User: What surface does this nanobody cover on its target, an HxlR family DNA-binding transcriptional regulator from Methanococcus voltae?

Target: MILKSLSKSNMRKILEIIKEHEQIYFGELMDISEISKGALGRAIRELYELKIIGKKEVTGTYKFPRTYYYLTPIGKKAFEIFNLGDELDNEIMNFNVQVLENNGVIANKIENLEFSINNCEKKN

Starting binder: EVQLVESGGGLVQAGGSLRLSCVASGIDLEDHSTAWYRQPPGNERDWVATIRRDRTYYADSVKGRFTVSRDNAKNTLYLQMNSLEPEDTATYYCWDYDNEIWGQGTLVTVSS

Modelled complex:
Amino acid sequence: MILKSLSKSNMRKILEIIKEHEQIYFGELMDISEISKGALGRAIRELYELKIIGKKEVTGTYKFPRTYYYLTPIGKKAFEIFNLGDELDNEIMNFNVQVLENNGVIANKIENLEFSINNCEKKN
Amino acid sequence: EVQLVESGGGLVQAGGSLRLSCVASGIDLEDHSTAWYRQPPGNERDWVATIRRDRTYYADSVKGRFTVSRDNAKNTLYLQMNSLEPEDTATYYCWDYDNEIWGQGTLVTVSS
């Protein structure tokens, strides 16, 4: 449930911006994220319904009441999922580098052998 | 009363530079989140840059060419525009997210 939502496009970007600002207006979030109004609205509703973010209405402005968004305690814990995911991605990448280095050592030995063969042919 | 007044617009050749100013009254810009928008002729207003406290954000179309800044002593928001292109031709507005107030705008025309 939460993992499915957090894995959706733009969700991490939205939450990173909210975290960085502590409290942010919808208009700020839309501008900074460059996410369309409709897509952002749907993402915010989903995150709010999951209690990952909260909202606070500000009254007494010149026009209409405005809404700040902020991370709840649940939302702050959800960032540990992103951090763990990054750690696992790095571990996978380091493992792949070890495999490529081993394959590179083998490929270099083959390439050196081919070089030696080609040099003998040219001398002939 | 909260007011935002832009100035510094004008005609400039492509590749040139221009600095816009937005003087605020009735608020302390240091405590607000503020932005520059622009409205090209016959088009809707587009977001350009946002500044809040010590953080700045830019639309992809202006990154590396434009710099937003604030002088708290003068209560003034700036937009330094470098390497201007004809596509940057627009009326530029400052915006205060906290009060949802626009300035009157200042016209920038970039000629080929």
């Amino acid at each position: 449930m939460i993992l499915k939502s957090l894995s959706k496009s733009n969700m991490r970007k939205i939450l990173e911006i909210i975290k960085e600002h502590e409290q942010i207006y919808f208009g700020e979030l839309m501008d900074i994220s460059e996410i369309s109004k409709g897509a952002l609205g749907r993402a915010i509703r989903e995150l709010y319904e999951l209690k990952i973010i909260g909202k606070k209405e500000v009254t007494g402005t010149y026009k209409f009441p405005r809404t700040y968004y902020y991370l709840t305690p649940i939302g702050k814990k959800a960032f540990e999922i992103f951090n763990l995911g990054d750690e696992l991605d790095n571990e996978i990448m380091n493992f792949n580098v070890q495999v490529l280095e081993n394959n590179g050592v083998i490929a270099n030995k083959i390439e050196n052998l081919e070089f030696s063969i080609n040099n003998c042919e040219k001398k002939n | 009363e909260v007011q935002l007044v832009e100035s510094g617009g004008g005609l400039v050749q492509a590749g040139g530079s221009l600095r816009l100013s937005c003087v605020a009254s009735g608020i302390d810009l240091e405590d607000h989140s503020t932005a520059w928008y622009r409205q090209p002729p016959g088009n809707e207003r587009d977001w350009v840059a946002t500044i809040r406290r010590d953080r700045t954000y830019y639309a992809d179309s202006v990154k590396g060419r434009f710099t937003v800044s604030r002088d708290n002593a003068k209560n003034t928001l700036y937009l330094q525009m470098n390497s201007l292109e004809p596509e940057d031709t627009a009326t530029y507005y400052c915006w205060d997210y906290d009060n949802e107030i626009w300035g009157q705008g200042t016209l920038v025309t970039v000629s080929s």

Model: It covers an acidic patch around the target's helical E20, E28, D31 and I32, nearby loop residues including H21 and E34, and R66 on a strand. Numbering is sequential, not an antibody scheme. All structures and binding changes here are computed, not measured.

User: What does Y97→R do in the binder's CDR3?

Model: Y97 rests on the target's G27, E28 and D31, hydrogen-bonds to D31 and binds R66 through its backbone. Arginine is predicted to be severely damaging. No reliable pose emerges, suggesting that complementary charge cannot replace the ring's fit.

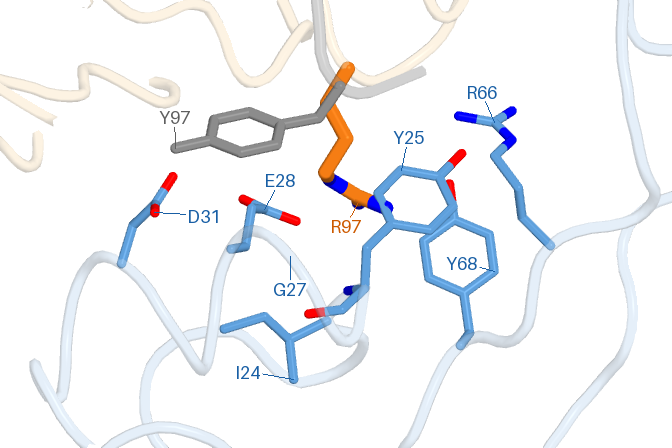
Y97→R overlaid on the earlier pose near target E28 and D31, with the old side chain gray, the new orange and target residues blue. Dashes in these pictures mark polar contacts in a single prediction; the text goes by what most predictions agree on, which may be fewer bonds.

User: And S33→K in CDR1 with R55→L in CDR2?

Model: S33 hydrogen-bonds to target E28, while R55 forms a salt bridge with target E20. The pair is predicted to bind far worse. Its placement is uncertain; lysine may crowd the serine's site, but neither mutation is isolated.

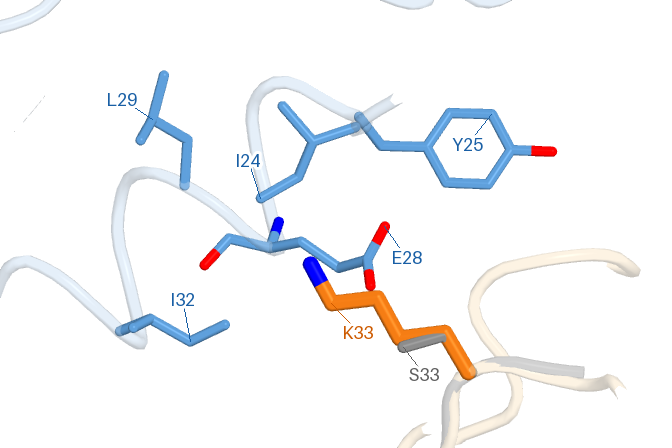
S33→K overlaid on the earlier pose near target Y25, E28 and I32.

User: What about Y97→L?

Model: This replaces the ring lying against target G27, E28 and D31. The prediction is strongly deleterious, with no dependable pose. Hydrophobic bulk alone is apparently insufficient.

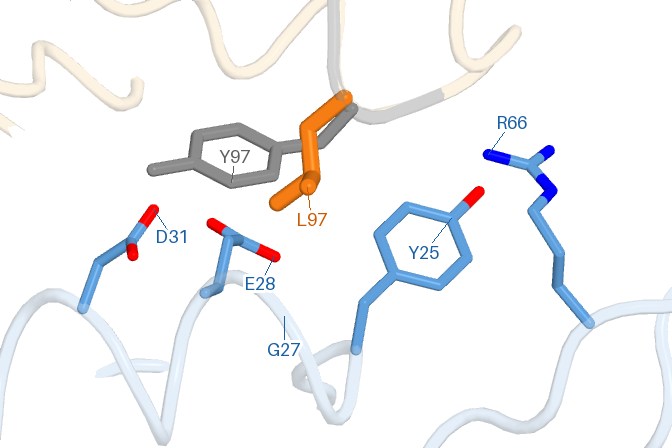
Y97→L overlaid on the earlier pose near target G27, E28 and D31.

User: Suppose Y97→T accompanies A59→K in CDR2?

Model: Y97 bonds to target D31, and A59 grazes target E34. This variant is predicted to bind worse. K59 gains a salt bridge to E34; T97 touches target Y25 and keeps the backbone bond to R66. The lost ring contacts probably outweigh these gains.

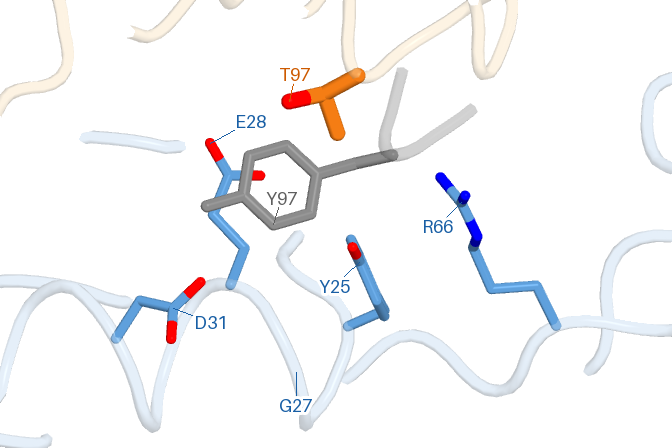
Y97→T near target Y25, E28, D31 and R66.

User: How about D28→I in CDR1 with R52→K?

Model: Binder D28 has no stable target contact. R52, in CDR2, leans on target H21 and bonds to the H21 and Q23 backbones. The combination is predicted to be advantageous and becomes the incumbent. I28 makes no lasting contact either, but K52 adds a salt bridge to target E28, a plausible source of the gain.

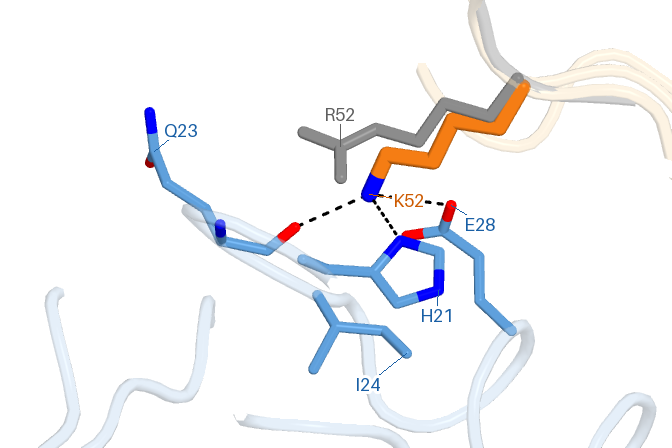
R52→K near target H21, Q23, I24 and E28.

User: What if K52→R restores arginine, keeping I28?

Model: K52 links target H21, Q23 and E28. Reversion is predicted to be deleterious. Arginine resumes its backbone bonds but misses E28, so lysine itself contributes, probably by positioning its charge better.

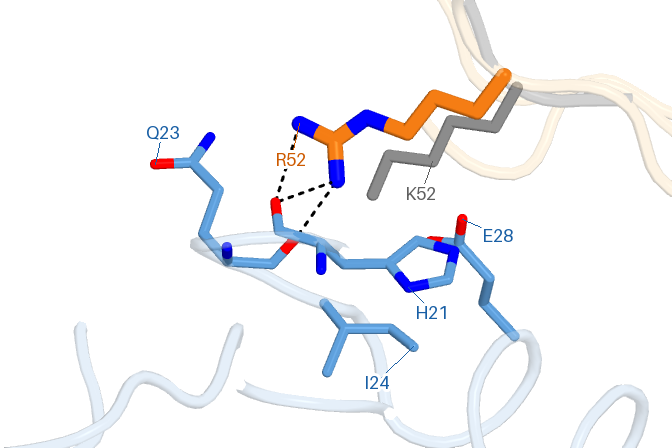
K52→R near target H21, Q23 and E28.

User: And the neighboring R53→G?

Model: R53 only brushes target E22. Glycine is predicted to be neutral, and the incumbent stays. G53 has no steady contact, so the arginine presumably adds little.

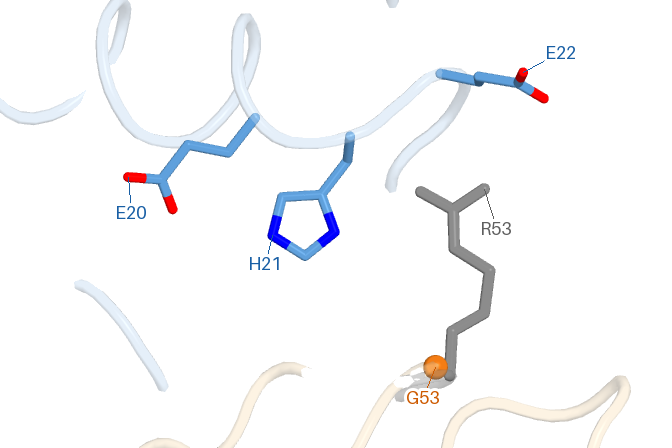
R53→G near target E20, H21 and E22.

User: What about R55→G with N99→S in CDR3?

Model: R55 packs against and pairs with target E20; N99 touches target Y62. Together the mutations are predicted to be damaging. S99 still meets Y62, but G55 loses contact, and binder K52 loses its bond to target Q23 while binder D54 gains one to H21. Glycine may loosen CDR2, though the effects are inseparable.

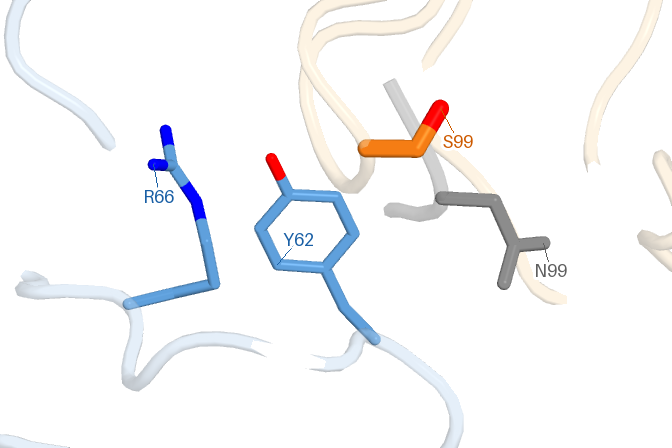
N99→S near target Y62 and R66.

User: And R55→V alone?

Model: This also removes the salt bridge and backbone bond to target E20. Valine is predicted to be beneficial, giving a new incumbent. It packs against target H21, although hydrogen bonds from binder K52 to H21 and binder Y57 to E20 disappear. Compact packing may be worth more here than a flexible ion pair.

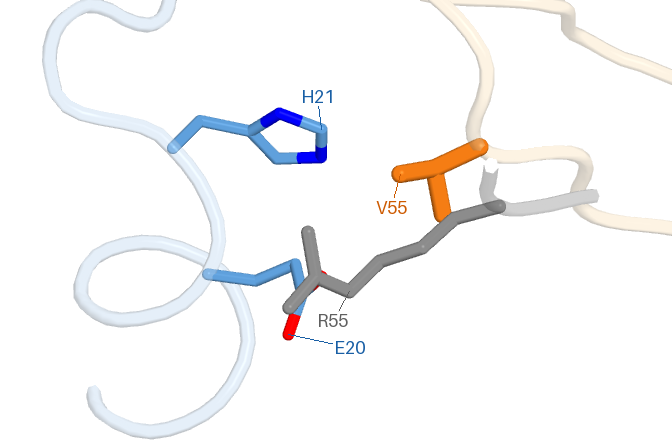
R55→V near target E20 and H21.

User: How does K52→Y fare with D98→W in CDR3?

Model: K52 contacts target H21, Q23, I24 and E28; D98 binds target R66 through its backbone. Much worse binding is predicted. W98 keeps that bond and reaches target V58, but Y52 retains only H21, which binder V55 and Y57 lose. The missing E28 salt bridge likely contributes.

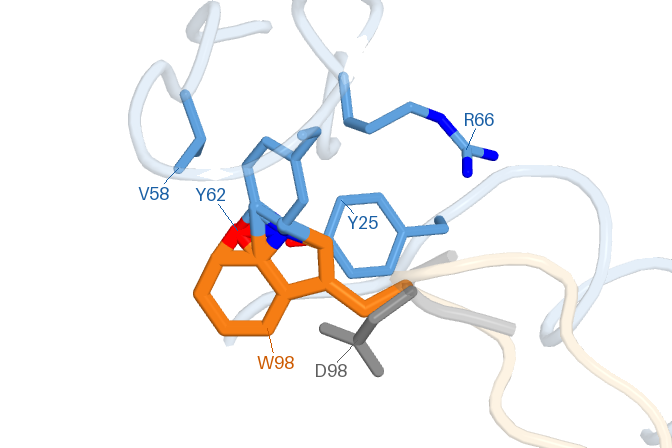
D98→W near target Y25, V58, Y62 and R66.

User: What does A59→Y do?

Model: A59 scarcely reaches target E34. The larger residue is predicted to bind worse. Y59 packs on E34 and binder Y97 gains target Y25, so the contacts leave the decline unexplained.

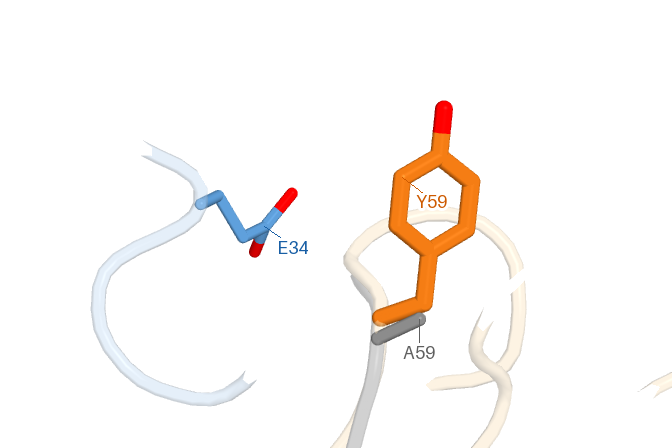
A59→Y beside target E34.

User: And Y57→F in CDR2 with Y97→M?

Model: Y57 hydrogen-bonds to target H21 and rests on I32, while Y97 bonds to target D31. Replacing both is predicted to be highly damaging. The model finds no convincing pose, perhaps because both hydroxyls are gone.

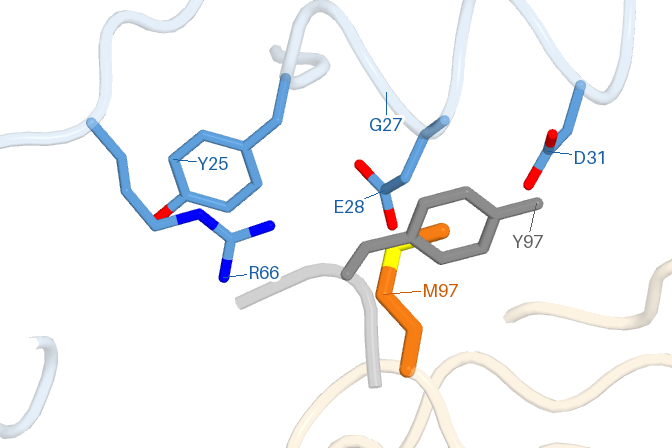
Y97→M near target G27, E28, D31 and R66.

User: What about Y57→F by itself?

Model: Only the hydroxyl goes from the residue touching target H21 and I32. This variant is predicted to bind far worse. F57 packs against target E20, H21 and I32 without the hydrogen bond, while binder T50 loses I32 and V55 loses H21. The hydroxyl probably holds CDR2 in position.

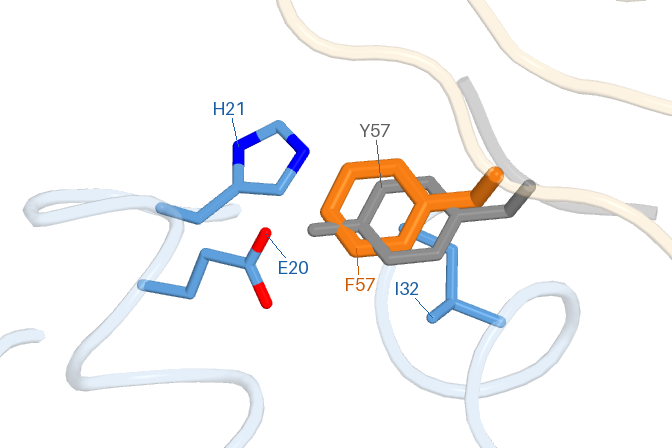
Y57→F near target E20, H21 and I32.

User: How about Y97→E?

Model: Y97 lies against the target's acidic E28 and D31. Glutamate is predicted to be strongly deleterious. No trustworthy pose results; charge repulsion may compound the loss of the ring.

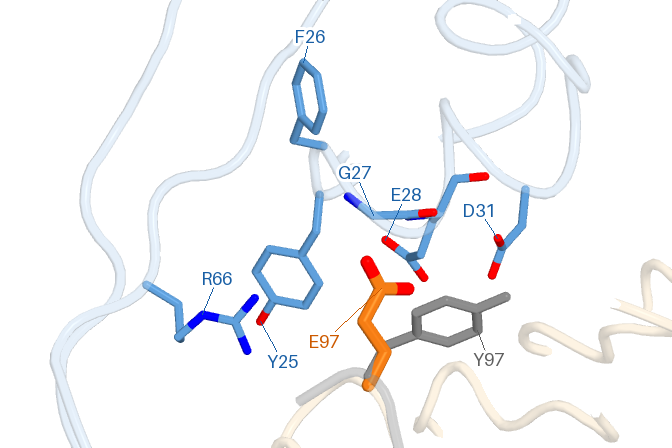
Y97→E overlaid on the earlier pose near target E28, D31 and R66.

User: And Y57→D?

Model: Y57 spans target H21 and I32. With aspartate, the nanobody is predicted to bind much worse. Its position is unresolved, but this short, charged side chain probably reproduces neither the packing nor the hydroxyl's reach.

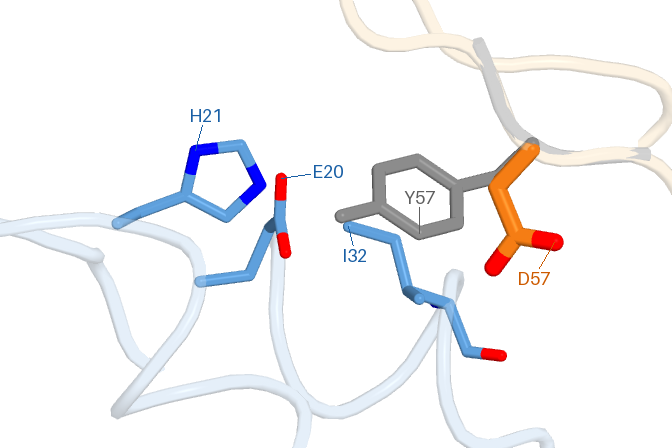
Y57→D overlaid on the earlier pose near target E20, H21 and I32.

User: What happens with S33→Q and D98→S?

Model: S33 hydrogen-bonds to target E28, and D98's backbone to target R66. The pair is predicted to be very damaging. Both bonds vanish: Q33 merely packs on E28, and S98 on target Y25. Binder T50 and V55 also lose contacts, suggesting a shifted interface, though neither mutation can be singled out.

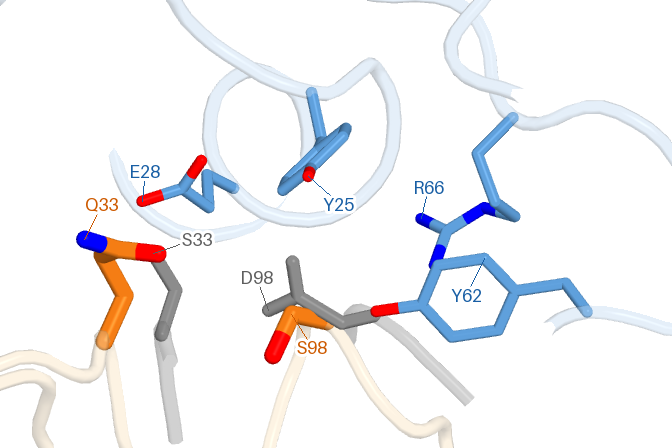
D98→S and S33→Q near target Y25, E28 and R66.

User: And Y58→I in CDR2?

Model: Y58 makes only glancing contact with target E34. Isoleucine is predicted to be advantageous, and this variant becomes the incumbent. I58 is equally peripheral, and binder D98 now sits near the like-charged target E28, so the contacts do not explain the gain.

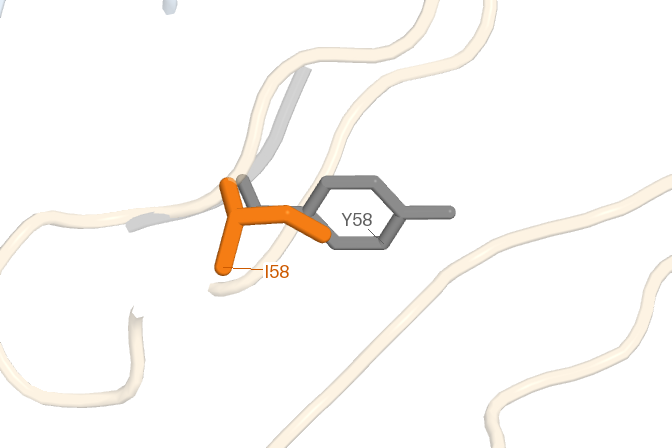
Y58→I, with no target residue close enough to be drawn.

User: Which design comes out best, and what does this target want?

Model: The best carries D28→I, R52→K, R55→V and Y58→I. It is predicted to bind far better than the start, with a confidently modelled interface.

Final binder: EVQLVESGGGLVQAGGSLRLSCVASGIILEDHSTAWYRQPPGNERDWVATIKRDVTYIADSVKGRFTVSRDNAKNTLYLQMNSLEPEDTATYYCWDYDNEIWGQGTLVTVSS

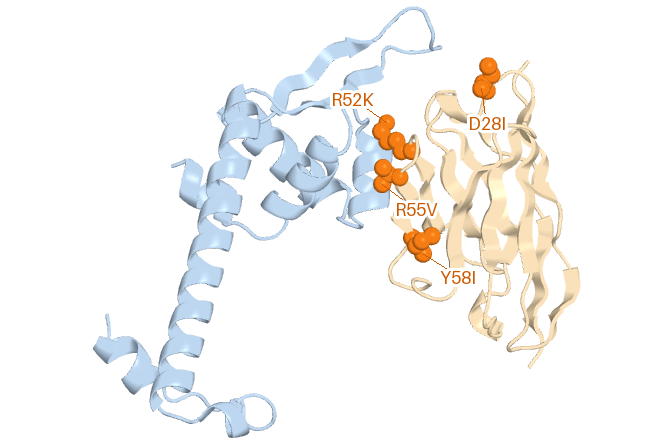
The final complex, with the target pale blue, the binder pale orange and side chains differing from the start as orange spheres.

The predictions favor tyrosine at binder positions 57 and 97, with rings resting on the target's helical surface and hydroxyls available to its H21 and D31. They favor lysine at 52, pairing with target E28, and compact valine at 55 against target E20 and H21. Isoleucine is preferred to tyrosine at 58 for unclear reasons, while the contribution of binder I28 is not isolated.

Small, polar S33 and the backbone bond from D98 to target R66 look worth preserving, though that evidence comes from paired mutations. The binder's framework Y37 and W47 cover target D31 and I32 but are untested, and its R53 appears dispensable.

The predictions argue against replacing either key tyrosine, enlarging A59, or adding positive charge simply because the patch is acidic. Charge seems to help where the side chain also fits.